# Shaping a minibinder against an archaeal ABM domain protein

The target is an ABM domain-containing protein from Archaea, and the sequence used here may be just one domain of it. The binding site spans several β-strands and neighboring loops. The binder is a 65-residue minibinder. All structures here are models, so every effect on binding is computed rather than measured.

Target sequence: MVFATRSYSICSNNVGRRNDFSLNVIQEVIIVKSKKLYWMETVVCSARKGVDARLERMLEARQEMRRRCEGCIRAWVSRSIDNQPMFLLQAIYESEDAWRESSKKVSEELDSRDGGIETLLGGPPLVGIFGLDPKNLNLKGH

Starting binder: MLDMEMVAKSEKEAKKWAKMYVPAAKIMMQDPNLKAKITKKRSKDGERYYEVRAPNVRIRIFIAR

A model of the two together, with the target as the first chain:
């Protein structure tokens, strides 16, 4: 359940905004520049011996709930194609707030009901948060 | 940068997690050739831990008493 620490690469510039006192300019710049990064969470989970199928089902349920949350654009589970019992969870959100609210809902509605996935893991999951350029979400089908 | 800390119940468990994290870090960083190194270290406060280190990766697994 509890991860000791989380660290990840995020687009950084939160300090600079505090020095900009022009709210109208900030709002207009945001609209005009509208370079908005989606918030992508990537999680790697490793199953304990013998529980791969159960873990996968629980992970799929969590991603399905995330997909139903407002602001979640996509969420899915991929299984490692080698023989390792590892799963890759990815979810894409419009914003940090959408990510936080979605995570809270999963915890409140699923972890409380099924006890969470921690007992099925060989160790704590790796968690990374990434900025995603919306252009890269839809691969260019041309 | 992947930078995580966690606490294991024993040295045996910490070492097991460190070994598990080598392939997991390759998946997270999408680099199957990622060269991860496991080393045992001690913090300034004397806490023993295993570290999994690679480019843009630092995972520290502390050992509970």
């Amino acid at each position: 359940m509890v991860f000791a620490t989380r660290s990840y690469s995020i687009c950084s510039n939160n300090v600079g905004r505090r020095n900009d006192f022009s709210l109208n300019v900030i709002q207009e710049v945001i609209i005009v520049k509208s370079k908005k990064l989606y918030w992508m969470e990537t999680v790697v989970c490793s199953a304990r011996k013998g529980v791969d199928a159960r873990l996968e089902r629980m992970l799929e349920a969590r991603q399905e709930m995330r997909r139903r949350c407002e602001g979640c654009i996509r969420a899915w589970v991929s299984r490692s194609i080698d023989n390792q019992p590892m799963f890759l969870l990815q979810a894409i959100y419009e914003s940090e707030d959408a990510w936080r609210e979605s995570s809270k809902k999963v915890s409140e509605e699923l972890d409380s009901r099924d006890g969470g996935i921690e007992t099925l893991l060989g160790g704590p999951p790796l968690v990374g948060i990434f900025g995603l350029d919306p252009k890269n979400l839809n691969l260019k089908g041309h | 940068m992947l930078d995580m800390e966690m606490v294991a119940k024993s040295e045996k468990e910490a070492k097991k997690w460190a070994k598990m994290y080598v392939p997991a870090a390759k998946i997270m960083m999408q680099d199957p050739n990622l060269k991860a190194k496991i080393t045992k270290k001690r913090s300034k406060d004397g806490e023993r831990y295993y570290e999994v280190r690679a480019p843009n990766v630092r995972i520290r697994i502390f050992i509970a008493r």

The binder's first helix lies across the site. Its Trp17, Met20 and Tyr21 meet the target's Gly122–Pro124 loop, while Pro23, Ala24, Ile27 and Met28 reach the strands around the target's Val44, Met86 and Leu126. Binder strands add Met4, Met6 and Ile59. Each trial is made on the current lead, initially the starting binder, and compared with it.

## Around the target's Gly122 loop and Leu126

Trial 1 makes Trp17Tyr, and predicted binding is reduced. In the current lead, this helix tryptophan hydrogen-bonds to the backbone of the target's Gly122 and rests against Gly123 and Pro124. The variant has no reliable modeled pose. Tyrosine is also aromatic, but its smaller ring and differently placed donor probably cannot serve both roles.

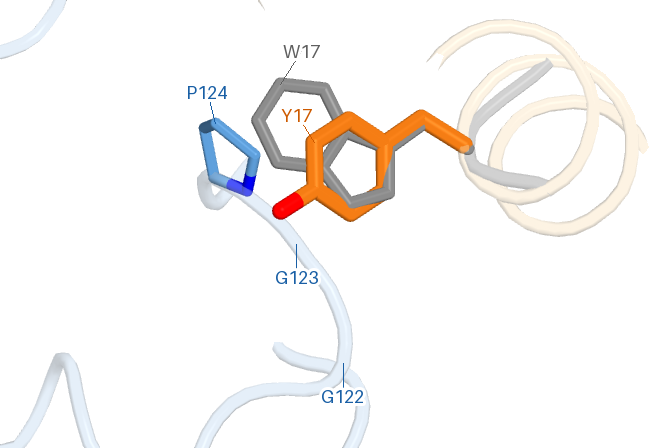
Trp17Tyr overlaid on the earlier pose by the target's Gly122, Gly123 and Pro124, with the old side chain gray, the new one orange and target residues blue. Dashes in these pictures mark polar contacts in a single prediction; the text goes by what most predictions agree on, which may be fewer bonds.

Trial 2, Met4Phe on the first strand, is expected to give a stronger binder. The methionine touches the target's Leu126, and phenylalanine keeps that contact while also reaching the target's Met1. The pose shifts, taking binder Ala24 off Leu126. A broad, rigid ring plausibly covers this nonpolar patch better than a flexible chain does. This variant becomes the current lead.

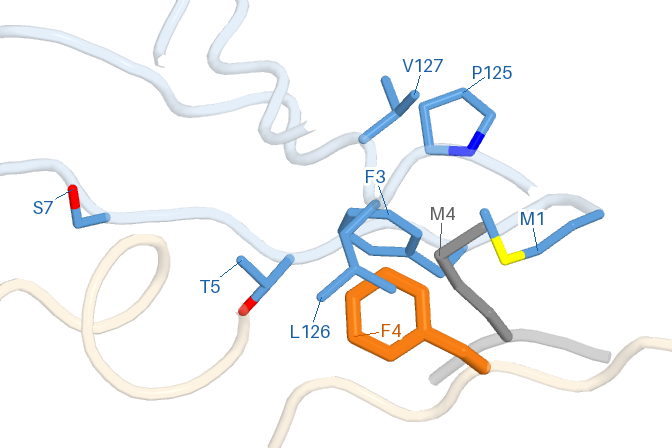
Met4Phe near the target's Met1, Phe3, Leu126 and Val127.

Trial 3 combines Phe4Leu, Met20Leu and Ala25Glu, and the result is expected to be a weaker binder. Leu4 has no stable target contact. In the helix, Leu20 keeps the target's Gly122 but loses Ser46 and Gly123, while Glu25 forms a salt bridge with the target's Arg6 where alanine only grazed Leu126. As the pose moves, binder Ala24 trades Met86 for Val44 and Leu126, binder Met6 leaves Pro124, and Ile59 leaves Leu126. The salt bridge apparently cannot offset the lost packing, though the individual effects are not separable.

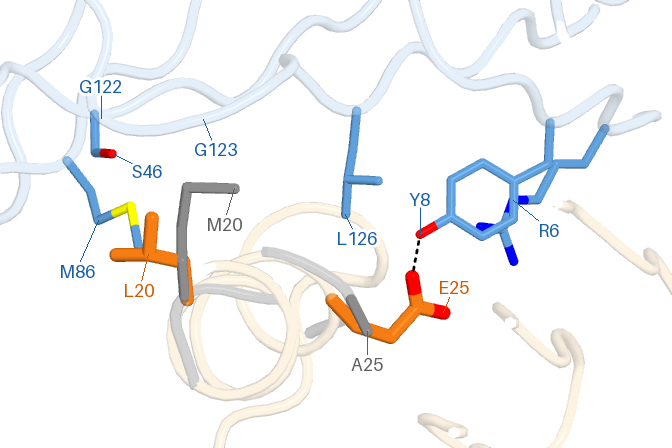
Met20Leu and Ala25Glu near the target's Arg6, Ser46, Gly122 and Gly123, with the old binder overlaid on the new pose.

In trial 4, Phe4Leu, Ile27Leu and Ile59Ala together greatly reduce predicted binding. Beforehand, Phe4 and the fourth strand's Ile59 both contact the target's Leu126, and helix residue Ile27 sits against Val44, Met86 and Leu88. The variant cannot be placed with confidence. Shrinking two partners of Leu126 while reshaping Ile27 may remove too much nonpolar fit, but no single mutation can be blamed.

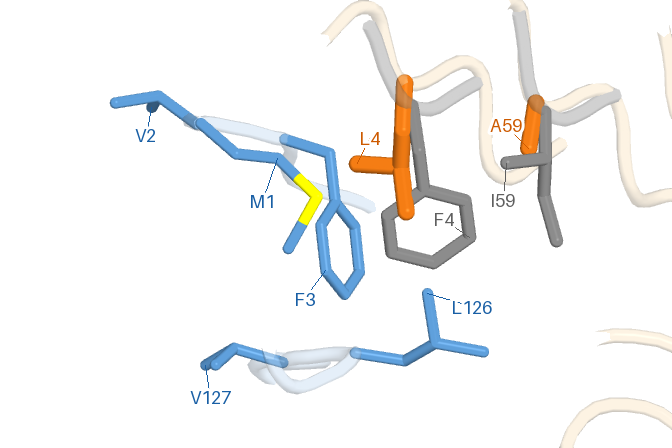
Phe4Leu and Ile59Ala overlaid on the earlier pose near the target's Met1, Leu126 and Val127.

With Tyr21Asp in trial 5, predicted binding falls sharply. The helix tyrosine hydrogen-bonds to the backbone of the target's Pro124 and lies against Leu126. Aspartate loses the bond and only brushes Leu126, which binder Ala24 now contacts in a shifted pose. A short, charged side chain seems unable to replace either the ring's surface or its hydroxyl donor.

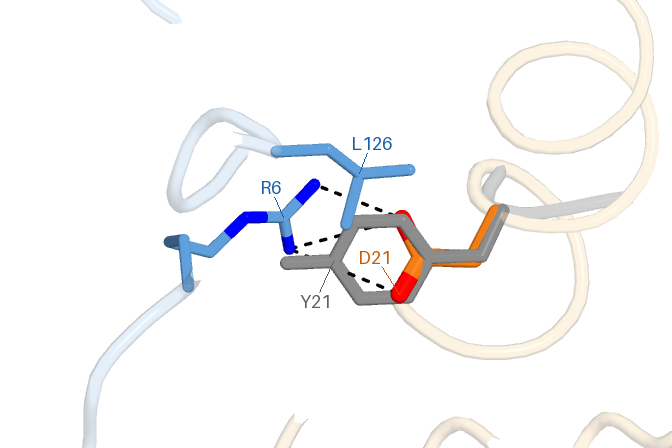
Tyr21Asp near the target's Arg6 and Leu126, with the old binder overlaid on the new pose.

Trial 6 tests Met20Thr, which is expected to make a weaker binder. Methionine extends from the helix to the target's Ser46, Gly122 and Gly123, whereas threonine merely skims Ser46 and Met86. Binder Ala24 also loses Met86. Methionine's length probably lets it bridge strand and loop, which fits the narrower contact of leucine in trial 3.

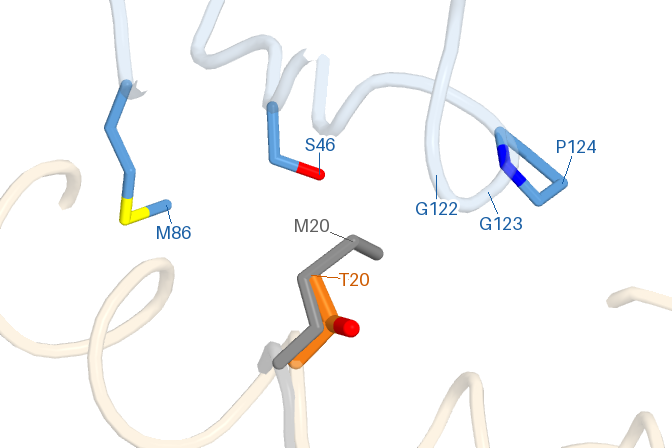
Met20Thr among the target's Ser46, Met86, Gly122 and Gly123.

## The helix against the target's strands

Trial 7 introduces Met28Phe, Glu47Ala and Ile61Val, and predicted binding is greatly improved. Helix residue Phe28 contacts the same target residues as methionine: Thr42, Val44, Leu126, Val127, Gly128 and Phe130. Positions 47 and 61, on the third and fourth strands, have no lasting target contact before or after. The pose adjusts, bringing binder Leu2 against Phe130. The ring may fill this largely nonpolar surface more fully, but this trial cannot assign the credit. All three mutations are carried forward in the current lead, where Phe4 now lies against the target's Leu126 and Val127.

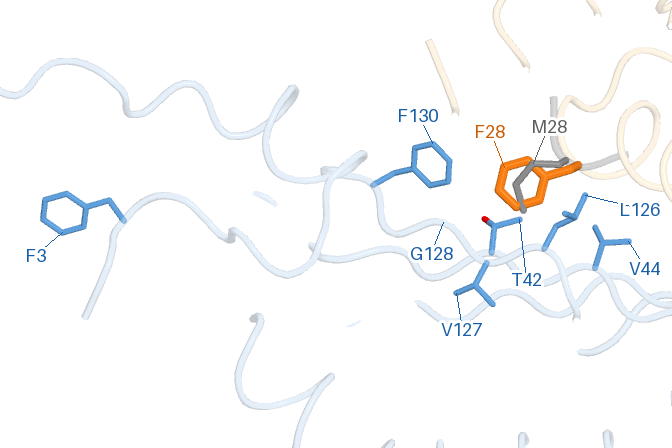
Met28Phe among the target's Thr42, Val44, Leu126, Val127, Gly128 and Phe130.

Leu2Phe, Ala24Ile and Phe28Tyr, combined in trial 8, are expected to yield a much weaker binder. No trustworthy pose emerges. All three enlarge residues already touching the target: Leu2 at Phe130, Ala24 at Met86, and Phe28 across the strands. Crowding, or a hydroxyl buried without a partner, could each be responsible.

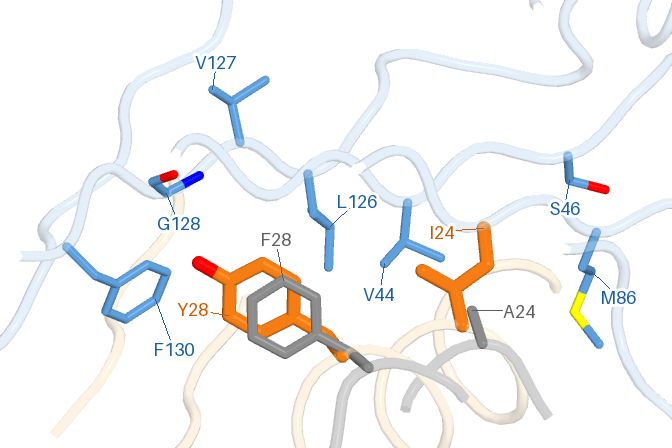
Phe28Tyr and Ala24Ile near the target's Val44, Met86, Leu126 and Phe130.

Trial 9 makes Phe4Met, Ala24Lys and Ala25Val, and predicted binding is again greatly reduced. The new contacts are unknown because the pose is uncertain. The variant gives up the ring favored in trial 2 and enlarges two helix alanines, one against the target's Met86 and the other just reaching Leu126. A long, charged lysine may suit that nonpolar setting poorly, although its effect is not isolated.

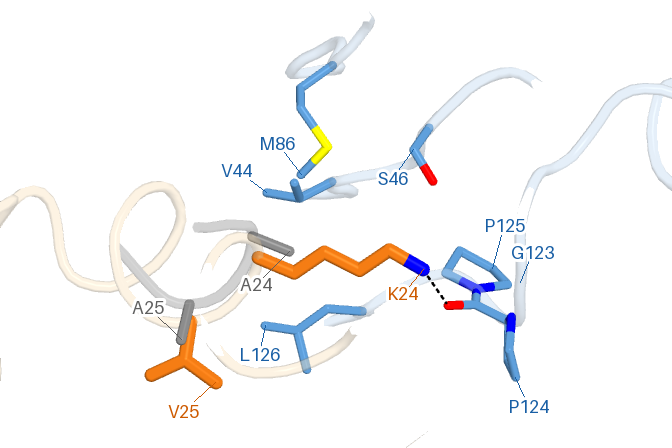
Ala24Lys and Ala25Val near the target's Val44, Met86, Pro124 and Leu126.

## The binder's first strand

In trial 10, Phe4Leu alone is expected to give a far weaker binder. Phenylalanine covers the target's Leu126 and Val127, but leucine makes only glancing contact with Leu126. The pose shifts and binder Leu2 comes off Phe130. Hydrophobicity alone appears insufficient here, and the ring's size and shape probably help seat the strand. This mutation may therefore have contributed to the losses in trials 3 and 4.

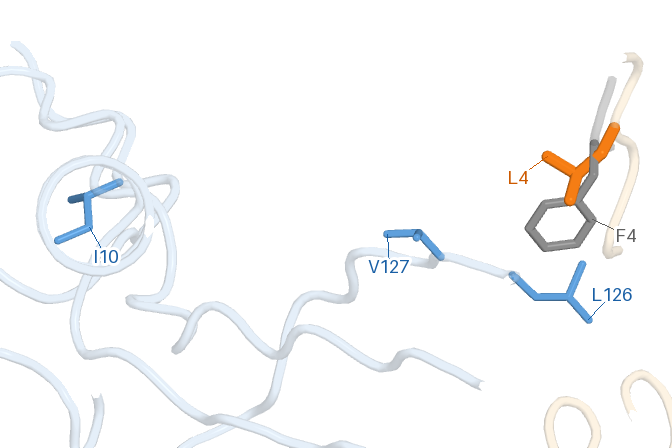
Phe4Leu near the target's Ile10, Leu126 and Val127.

Trial 11 brings together Leu2Met, Phe4Glu and Ile27Thr, with a large drop in predicted binding. In the altered pose, binder Met2 contacts the target's Leu126 instead of Phe130, and Glu4 hardly reaches Val127. Thr27 keeps Val44 but loses Met86 and Leu88. Polar groups replace hydrophobic ones at two packing positions, a likely cost whose shares cannot be separated.

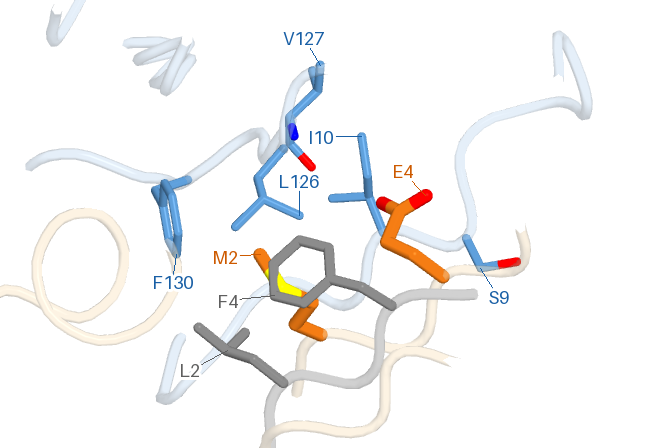
Phe4Glu and Leu2Met near the target's Leu126, Val127 and Phe130.

## The patch from Thr42 to Phe130

Trial 12 reverts one residue with Phe28Met, and predicted binding is reduced. Methionine keeps the ring's target partners except Gly128, and the pose shifts. Since Ala47 and Val61 remain, this supports a real role for Phe28 in the gain of trial 7, without showing that it explains all of it. A flat ring may settle especially well over glycine, which has no side chain in the way.

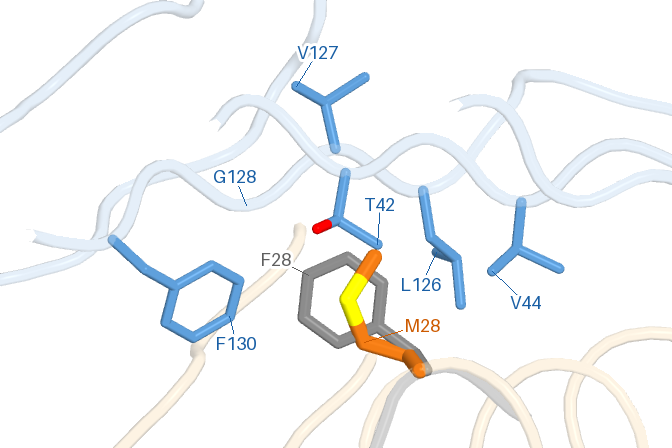
Phe28Met near the target's Thr42, Val44, Gly128 and Phe130, with the old binder overlaid on the new pose.

Phe28His, in trial 13, is expected to be a much weaker binder. The model finds no dependable pose. Histidine is flat but smaller and more polar, and the target's Val44, Leu126, Val127 and Phe130 offer its nitrogens little. With methionine faring less badly, nonpolar character seems to matter more here than having a ring.

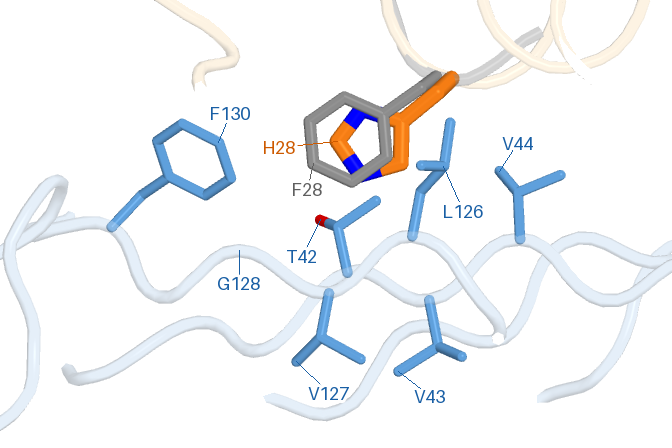
Phe28His overlaid on the earlier pose among the target's Thr42, Val44, Leu126 and Phe130.

## Beside the target's Pro124

Trial 14 makes Met6Ile, and predicted binding is greatly reduced. Both residues contact the target's Pro124 from the first strand, so the local contacts do not explain the size of the loss. The pose does move, and binder Leu2 loses Phe130. Isoleucine's branching may reposition the strand.

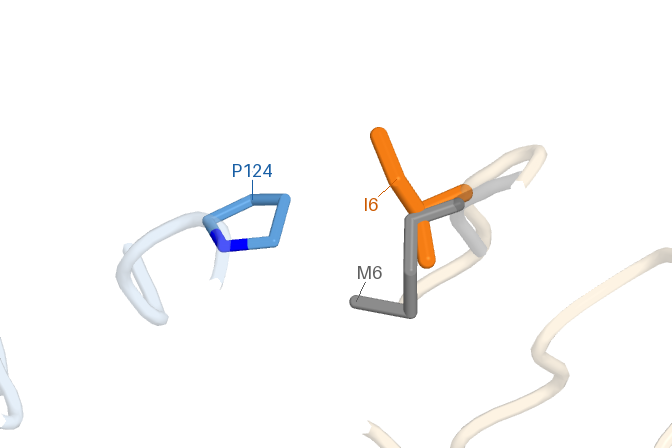
Met6Ile beside the target's Pro124.

For Tyr21Leu in trial 15, the expectation is a far weaker binder. Its pose is unresolved. Leucine could offer the target's Leu126 a nonpolar surface, but its side chain cannot hydrogen-bond to the Pro124 backbone. Together with trial 5, this suggests that the position needs tyrosine's combination of reach, ring and donor.

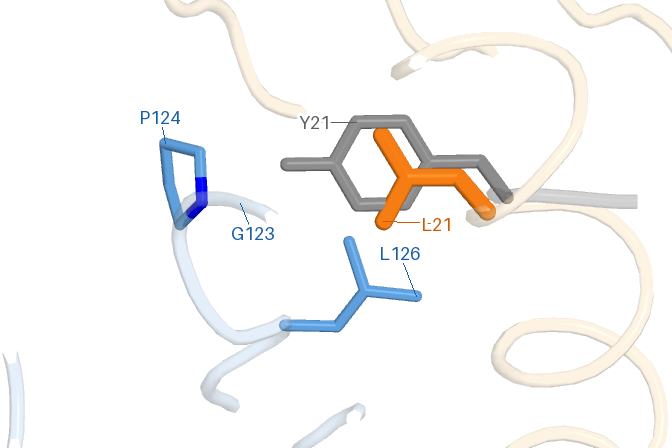
Tyr21Leu overlaid on the earlier pose near the target's Gly123, Pro124 and Leu126.

Trial 16 combines Met20Tyr, Tyr21Met and Ala24Met, and predicted binding drops steeply. No convincing pose is found. The variant removes the hydroxyl that bonds to the target's Pro124 and adds bulk where the helix meets Ser46, the glycine loop and Met86. Either the lost bond or crowding could account for the result.

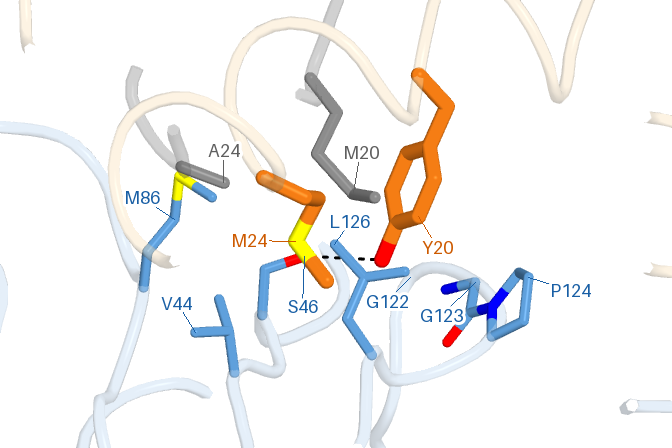
Met20Tyr and Ala24Met near the target's Ser46, Met86, Gly122 and Gly123.

## The interface as a whole

The best design overall comes from trial 7 and carries Met4Phe, Met28Phe, Glu47Ala and Ile61Val. It is expected to be a much stronger binder than the start, and its interface is modeled with confidence.

Final binder: MLDFEMVAKSEKEAKKWAKMYVPAAKIFMQDPNLKAKITKKRSKDGARYYEVRAPNVRIRVFIAR

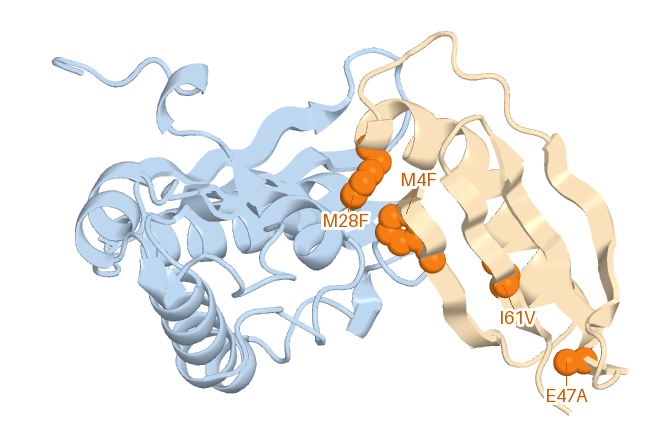
The final complex, with the target pale blue, the binder pale orange and side chains that differ from the start shown as orange spheres.

The predictions favor broad nonpolar packing on the target's strands, paired with hydrogen bonds to its loop backbone. On the strands, they favor binder Phe4 against Leu126 and Val127, and Phe28 across the patch from Thr42 to Phe130. At the loop, they favor Trp17 bonding to Gly122, Tyr21 bonding to Pro124, and long, unbranched methionines at binder positions 6 and 20.

Binder Leu2, Ala24, Ile27 and Ile59 support this core. They were changed only in combination, so the case for keeping position 24 small and the others hydrophobic is less certain. The predictions argue against shrinking the aromatic residues, putting polar or charged groups on the nonpolar patches, and giving up packing for a salt bridge.